# Reshaping a nanobody against a cyanobacterial TolC family protein

A lone phenylalanine is the only aromatic residue in the helical site considered here, where it lies among charged, polar and aliphatic side chains. The target is a TolC family protein from Aphanizomenonaceae, possibly a single domain of it, and the binder is a nanobody. All structures and binding outcomes below are computed predictions, and none comes from an experiment.

Target sequence: MREAKLNLQQSEGDTQGRIQQAKSNVAAAKAQLLQTQAQVKQTEAEVKLARINSDRYAQLIKEGAINQQQFDQSQTTLETAIATLEARKAAVNAAKEQLARISHKRKKLFIKSKTKEVYLIHK

Starting nanobody: QVQLVESGGGLVQAEGSLRLSCLVSGDVVDIYRMGWYRQAPGKQREFVARIVRIGVTSYADSVRGRFTISKDNSKKTLYLQMGSLQPEDTAVYYCRLVAERLYWGQGTQVTVSS

In silico complex, binder last:
């Protein structure tokens, strides 16, 4: 009787530890997703600025107020910003996939712990 | 889905002319710039010409005065009129679209014989 009670308490503690670690892993994956989403938002602002500057520099070179190198630099900046945005959006997709994977693992651990708990109680 | 469909390449004798076309198919958002690039065998891809949305054009020094970039907004088509072609203009020519994303065409071969 005392030994069976101690085994159940140890099994519940082990299960609670694994469940807590899985919750921490999900929280970390959510934090990473939020960070990648914030990077997209920051880069969207950079693209918007680069678009405005591209239009401005196009007007300035049409008026003869700047040289070709200044205009070309504005075009390079715009392309770089758009390429960076594409990369940051890909990072969001990767973080979403990782979160889905980790969340699935947590669901499997919860189902296993409920099955083990029922089995131990009926013993 | 956005696609760039290039046409007009081929074989031409030196001092000849070609007109390249690039049709933008699909719903594209926020076109900022369209352009042409080319890549000769064993060389890096290089800028040829661009046109920004307000119509300002730019050209590489090697083609200035010989090539003319233009667009037809109603047909969603970019053109490159190439005149006074020389063997060094031989390359695969690529259409590029700068919009919400960066797009490349598949390329069209231009070969200038001497």
């Amino acid at each position: 009787m005392r030994e069976a009670k101690l085994n159940l308490q140890q099994s519940e503690g082990d299960t609670q530890g694994r469940i807590q670690q899985a919750k921490s892993n999900v929280a970390a994956a959510k934090a990473q997703l939020l960070q990648t989403q914030a990077q997209v938002k920051q880069t969207e602002a950079e693209v918007k600025l680069a678009r405005i500057n591209s239009d401005r520099y196009a007007q300035l070179i049409k008026e003869g107020a700047i040289n070709q190198q200044q205009f070309d630099q504005s075009q390079t900046t715009l392309e770089t910003a758009i390429a960076t945005l594409e990369a940051r959006k890909a990072a969001v997709n990767a973080a979403k996939e990782q979160l889905a994977r980790i969340s699935h693992k947590r669901k499997k651990l919860f189902i296993k712990s409920k099955t083990k708990e029922v089995y131990l109680i009926h013993k | 889905q956005v696609q760039l469909v290039e046409s007009g390449g081929g074989l031409v004798q030196a001092e000849g002319s070609l007109r390249l076309s690039c049709l933008v198919s699909g719903d594209v958002v926020d076109i900022y710039r369209m352009g042409w690039y080319r890549q000769a065998p064993g060389k890096q891809r290089e800028f040829v010409a661009r046109i920004v949305r307000i119509g300002v054009t730019s050209y590489a020094d090697s083609v200035r005065g010989r090539f003319t970039i233009s667009k037809d907004n109603s047909k969603k088509t970019l053109y490159l009129q190439m005149g006074s072609l020389q063997p060094e203009d031989t390359a695969v020519y690529y259409c590029r679209l700068v919009a919400e994303r960066l797009y490349w065409g598949q390329g069209t071969q231009v070969t200038v014989s001497s």

Residues are numbered sequentially along each chain, without an antibody numbering scheme. Every change is made to the binder, and each variant is built on the best design so far.

## 1. R53L and S58P

In CDR2, binder Arg53 forms a salt bridge with target Asp55, and binder Ser58 hydrogen-bonds to target Gln68. The variant's predicted affinity seems lower than that of the starting design, which is kept. No reliable binding pose emerges. Both polar side chains are gone and proline constrains the backbone, so either change could be responsible.

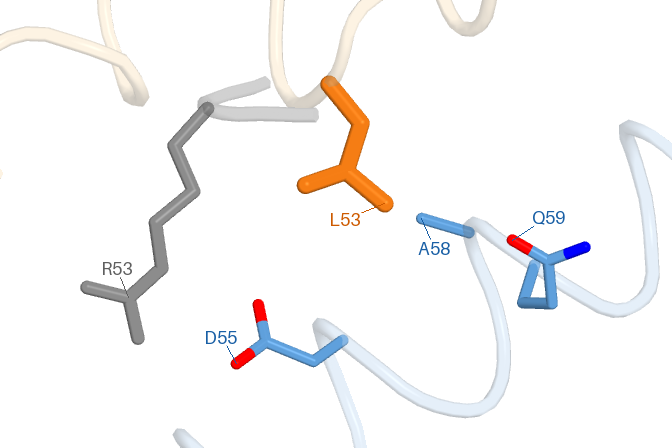
R53L is overlaid on the earlier design's pose near target Asp55, Ala58 and Gln59, with the old side chain gray, the new one orange and target residues blue. These views use one predicted model apiece and draw its polar contacts as dashes; the text goes by what most predictions agree on, which may be fewer bonds.

## 2. R33T and V98W

Binder Arg33, in CDR1, hydrogen-bonds to target Gln75 and forms a salt bridge with target Glu79. Binder Val98, in CDR3, rests against target Leu78. Benchmarked against the starting design, the variant ranks lower for predicted binding and is dropped. Thr33 only grazes target Gln75 and Leu78, while Trp98 lies against target Ile82. Threonine may be too short to fill the space that arginine leaves.

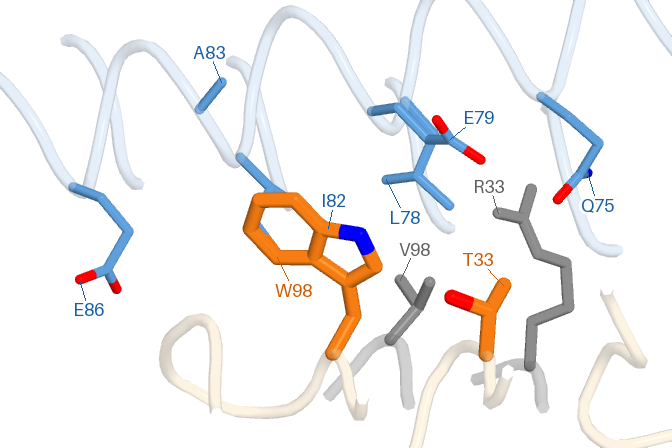
R33T and V98W are shown with target Gln75, Leu78, Glu79 and Ile82.

## 3. R96Y and L102Y

In CDR3, binder Arg96 pairs with target Glu79, while binder Leu102 covers target Ile82 and Ala83 and hydrogen-bonds through its backbone to Glu86. With both tyrosines, the binder is expected to bind far less avidly than the starting design, which stays. The complex cannot be modelled with confidence. Lost charge pairing and crowding by the rings are both plausible causes.

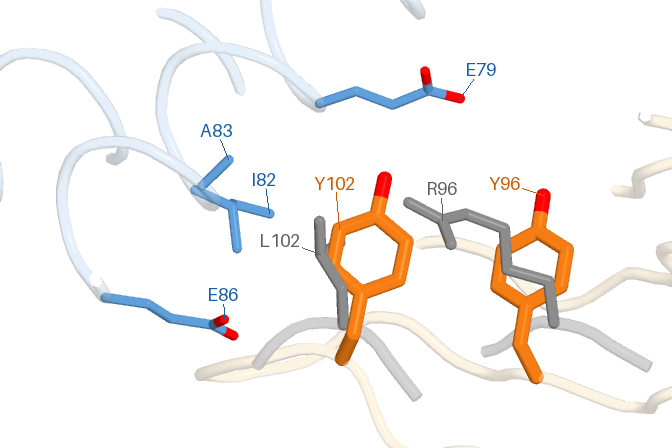
R96Y and L102Y are shown with target Glu79, Ile82, Ala83 and Glu86.

## 4. R33H and A99S

Binder Arg33 engages target Gln75 and Glu79, whereas Ala99 in CDR3 only brushes target Ile82. The predicted effect is a tighter hold, and both changes are carried forward. His33 lies against target Glu79 and hydrogen-bonds to it, and the Ser99 backbone bonds to target Arg51. Binder Arg50 gains a salt bridge with Glu79, and binder Val52 settles against target Phe71 and Gln75. A compact ring may let its neighbours seat better, although neither change is tested alone.

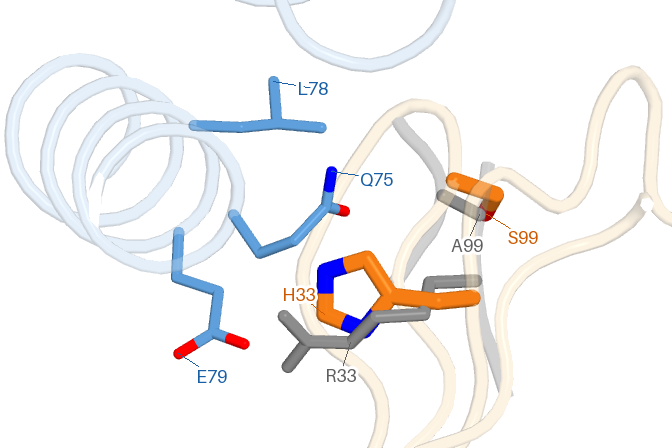
R33H and A99S are shown in a view of target Gln75, Leu78 and Glu79.

## 5. Y32E and R50Y

Binder Tyr32, in CDR1, lies across target Arg51 and Leu78. Binder Arg50, in CDR2, bridges to target Asp72 and Glu79 and leans on Gln75. If the binder takes on both changes, its predicted engagement is roughly preserved, and variant 4 remains the best design so far. Glu32 pairs with target Arg51 but approaches the like charge of target Asp55. Tyr50 meets target Phe71 and Gln75 and hydrogen-bonds to Asp72. Gains and losses may cancel.

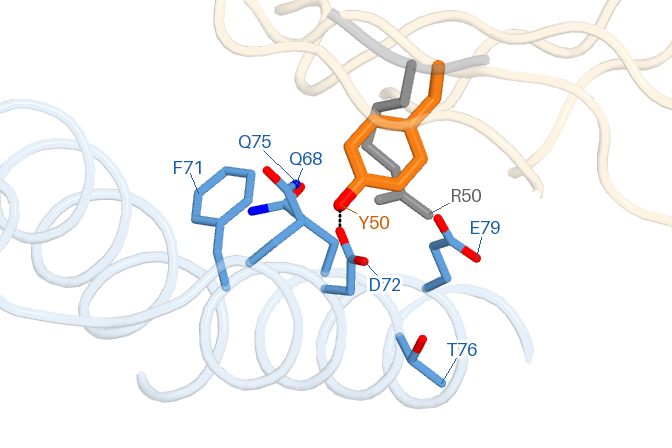
R50Y is shown with target Phe71, Asp72, Gln75 and Glu79.

## 6. H33W and R101G

Binder His33 hydrogen-bonds to target Glu79, and Arg101 in CDR3 rests against target Glu86. Predicted affinity appears higher than for variant 4, so both changes are retained. Trp33 spreads over target Gln75 and Glu79 and hydrogen-bonds to the Gln75 backbone. Gly101 makes little contact, and binder Leu102 now lies against target Glu86. The broad indole may cover the helix better, though the freedom of glycine could also contribute.

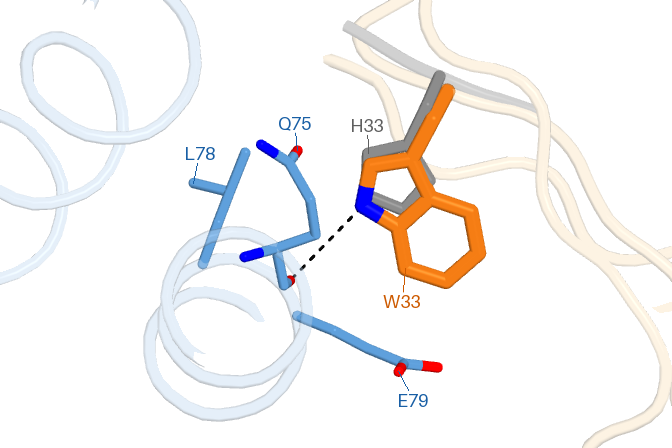
H33W is shown with target Gln75, Leu78 and Glu79.

## 7. Y32D and R50S

Binder Tyr32 contacts target Arg51 and Leu78, and binder Arg50 now leans on target Gln75. Against variant 6, the new variant ranks far lower for predicted binding and is discarded. It has no dependable pose. Both replacements are short and may leave gaps, and aspartate could also be repelled by target Asp55.

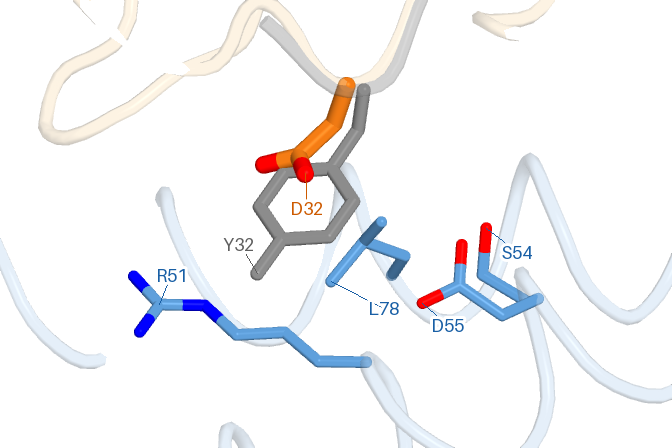
Y32D is overlaid on the earlier design's pose near target Arg51, Asp55 and Leu78.

## 8. W33R and R53P

Binder Trp33 covers target Gln75 and Glu79, while binder Arg53 pairs with target Asp55. This variant is expected to bind about as avidly as variant 6, which is kept. Pro53 makes only faint contact, but Arg33 turns to pair with target Asp55, also reaching target Ser54 and Leu78 and nearing the like charge of Arg51. One arginine seems to stand in for the other, suggesting that Asp55 can take a positive partner from either loop.

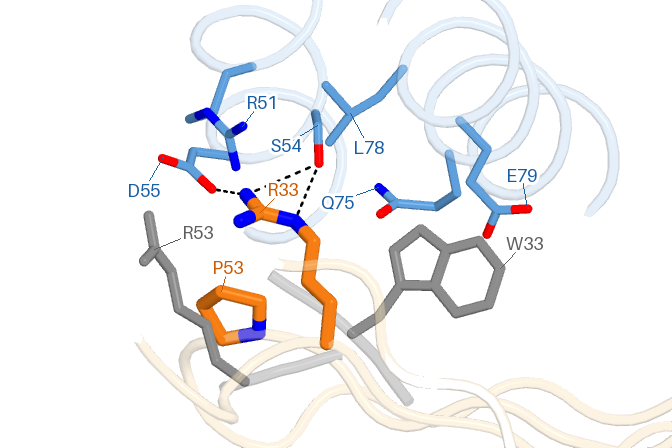
W33R and R53P are shown with target Arg51, Ser54, Asp55 and Leu78.

## 9. Y32H and S58Q

Binder Tyr32 sits on target Arg51 and Leu78, and binder Ser58 hydrogen-bonds to target Gln68 and Asp72. The modelled hold is far looser, leaving variant 6 in place. His32 keeps the tyrosine's contacts, while Gln58 bonds to Asp72 and touches target Phe71 but loses Gln68. Binder Trp33 loses its packing and backbone bond at target Gln75, though it gains another hydrogen bond there, and binder Arg53 nears target Arg51. The longer glutamine may shift the interface, but the contacts do not fully explain so large a drop.

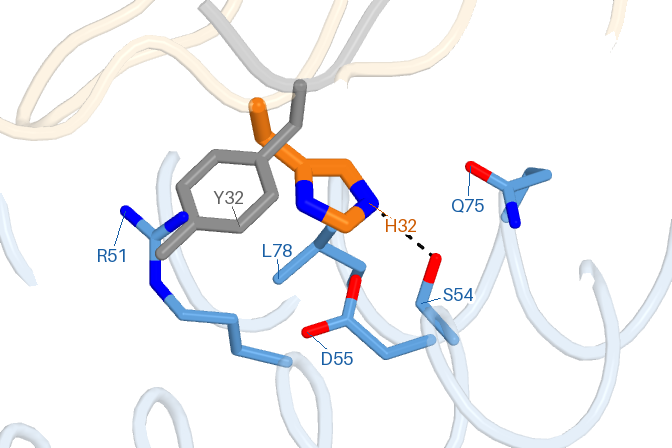
Y32H is shown with target Arg51, Asp55 and Leu78.

## 10. Y32I and R53V

These changes replace the binder's tyrosine over target Arg51 and Leu78 and its arginine paired with target Asp55. With both, predicted engagement is severely impaired, and variant 6 stands. No credible pose is found. Unlike variant 8, this one introduces no substitute positive charge for Asp55, which may be part of the reason.

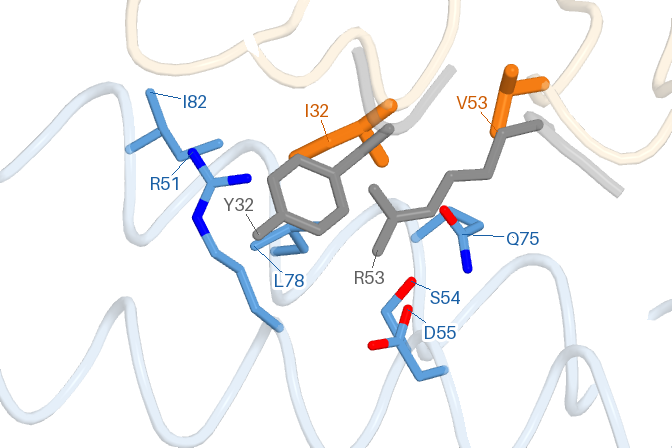
Y32I and R53V are shown with target Arg51, Asp55 and Leu78.

## 11. W33Q and V52T

Binder Trp33 lies over target Gln75 and Glu79, and Val52 in CDR2 touches target Phe71 and Gln75. Computed affinity looks lower than for variant 6, so neither change is kept. Gln33 hydrogen-bonds to both of the tryptophan's partners, while Thr52 retains only Phe71. Binder Tyr37, in the framework, loses its hydrogen bond to target Glu79. Glutamine's bonds may not make up for the surface that the ring covers.

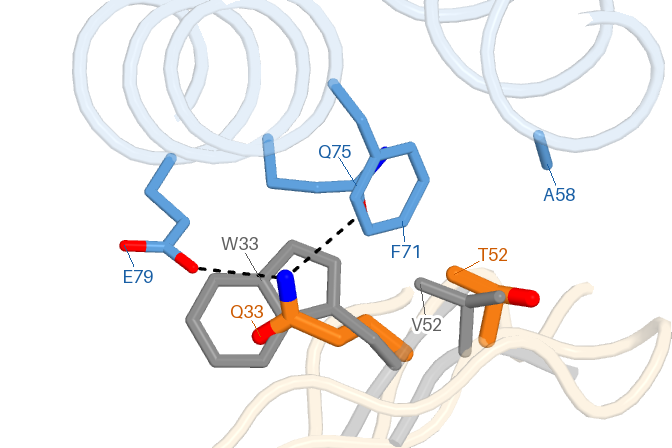
W33Q and V52T are shown with target Phe71, Gln75 and Glu79.

## 12. R50Y and L102S

Binder Arg50 rests on target Gln75, and binder Leu102 spans target Ile82, Ala83 and Glu86. Set against variant 6, this variant ranks far lower for predicted binding and is rejected. Its placement on the target is uncertain. R50Y is tolerated in variant 5, which casts suspicion on the loss of leucine's nonpolar surface, although the surrounding sequence differs.

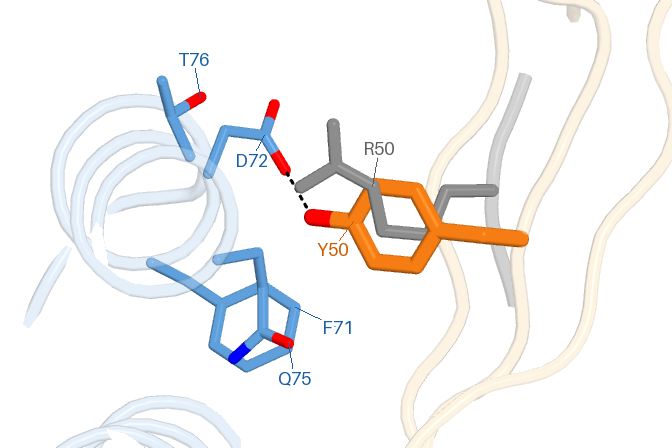
R50Y is shown with target Phe71, Asp72, Gln75 and Thr76.

## 13. Y32K and V52N

Binder Tyr32 contacts target Arg51 and Leu78, and binder Val52 contacts target Phe71 and Gln75. The variant is expected to bind more avidly than variant 6 and becomes the best design so far. Lys32 keeps the tyrosine's contacts and adds a salt bridge with target Asp55. Asn52 stays against Phe71 and hydrogen-bonds to Gln75. Each appears to add a polar interaction while preserving packing, so the credit cannot be divided.

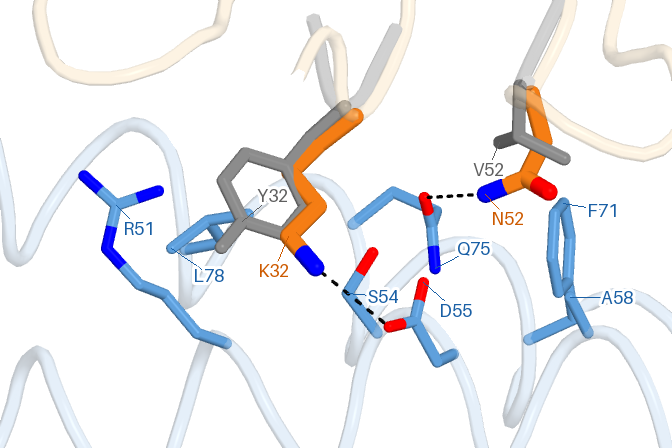
Y32K and V52N are shown with target Arg51, Asp55, Phe71, Gln75 and Leu78.

## 14. R50H and L102I

Binder Arg50 now pairs with target Asp72 and leans on Gln75, while binder Leu102 touches target Glu79, Ile82 and Ala83. The predicted hold is far looser, and variant 13 is retained. No trustworthy pose results. Histidine lacks arginine's reach and steady charge, and isoleucine branches closer to the backbone than leucine, so either could disturb the fit.

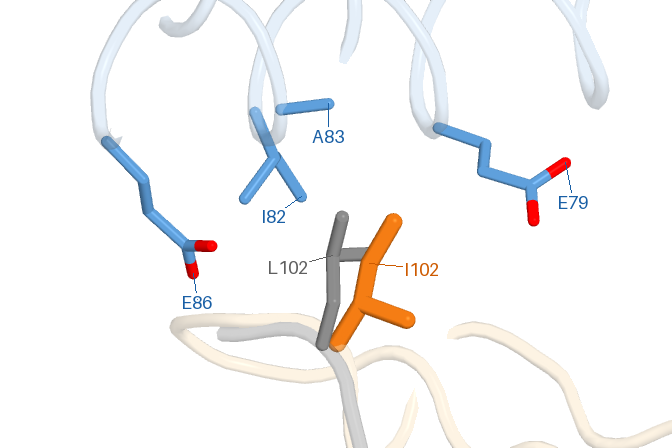
L102I is overlaid on the earlier design's pose near target Glu79, Ile82, Ala83 and Glu86.

## 15. T57S and R96W

Binder Thr57, in CDR2, hydrogen-bonds through its backbone to target Gln68, and binder Arg96 pairs with target Glu79. If both are replaced, engagement is predicted to be greatly impaired, so variant 13 stays. The binder finds no well-defined position. Serine could in principle keep a backbone bond, making the loss of Arg96 the likelier cause, consistent with variant 3.

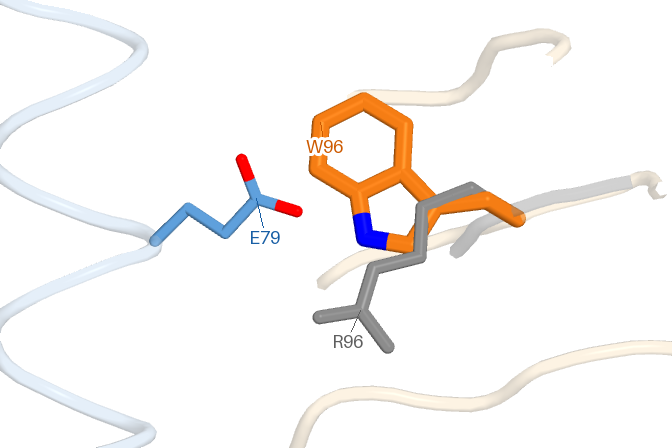
R96W is overlaid on the earlier design's pose beside target Glu79.

## 16. R50Y and G101N

Binder Arg50 engages target Asp72 and Gln75, while binder Gly101 only skims target Arg51, Ile82 and Glu86. Predicted affinity seems far lower than for variant 13, which is kept. The pose is again unresolved. Arg50 may matter more in this sequence than in variant 5, or the loop may now depend on glycine's flexibility.

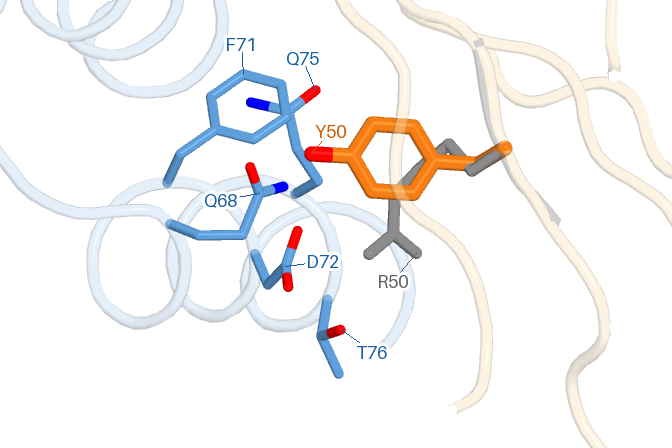
R50Y is overlaid on the earlier design's pose near target Phe71, Asp72 and Gln75.

## 17. I54L and G101P

Binder Ile54, in CDR2, lies against target Ala58 and Lys62, and binder Gly101 makes only glancing contacts. Benchmarked against variant 13, the variant ranks far lower for predicted binding and is set aside. Leu54 trades its packing for a backbone bond to Lys62, and Pro101 meets target Glu86. Binder Lys32 loses target Asp55 and approaches the like charge of Arg51, while binder Trp33 loses its bond to the target Gln75 backbone. Either change may have displaced the binder enough to disturb CDR1.

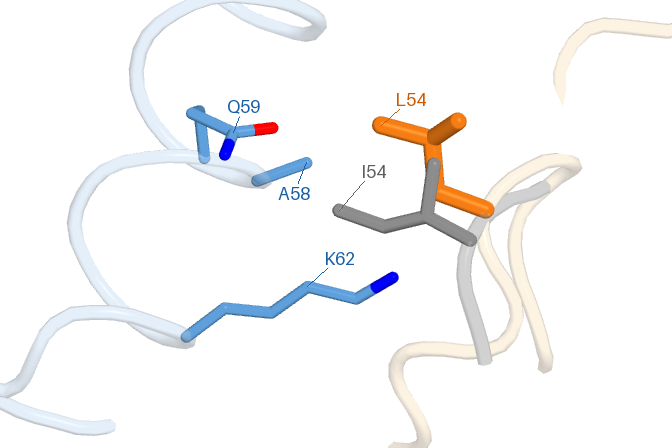
I54L is shown with target Ala58, Gln59 and Lys62.

## The best design and what the target favors

Variant 13 is the best design overall, differing from the start by Y32K, R33W, V52N, A99S and R101G. It is predicted to bind far better than the starting nanobody, and its modelled interface is moderately confident.

Final sequence: QVQLVESGGGLVQAEGSLRLSCLVSGDVVDIKWMGWYRQAPGKQREFVARINRIGVTSYADSVRGRFTISKDNSKKTLYLQMGSLQPEDTAVYYCRLVSEGLYWGQGTQVTVSS

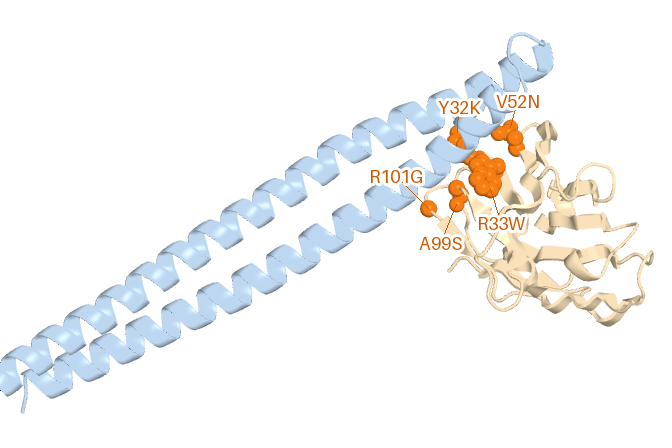
The final complex has the target in pale blue, the binder in pale orange and the side chains that differ from the start as orange spheres.

Because the changes come in pairs, preferences at single positions are inferences. The predictions favor long, positive binder side chains facing the target's acids: Lys32 and Arg53 at Asp55, Arg50 at Asp72, and Arg96 at Glu79. Target Arg51 is met by binder Asp30 and the backbone of CDR3.

Between these charges, the predictions favor a broad ring at binder position 33 over target Gln75 and Glu79, and asparagine at 52 beside target Phe71 and Gln75. Binder Ile54, Val56, Val98 and Leu102 supply nonpolar contact along the helices, while binder Ser58 bonds to target Gln68 and Asp72.

The predictions disfavor leaving target Asp55 without a positive partner, placing aromatics at binder position 96, replacing Leu102 or Ser58, and putting asparagine or proline in place of Gly101. Replacing binder Arg50 is also risky, being tolerated only in variant 5.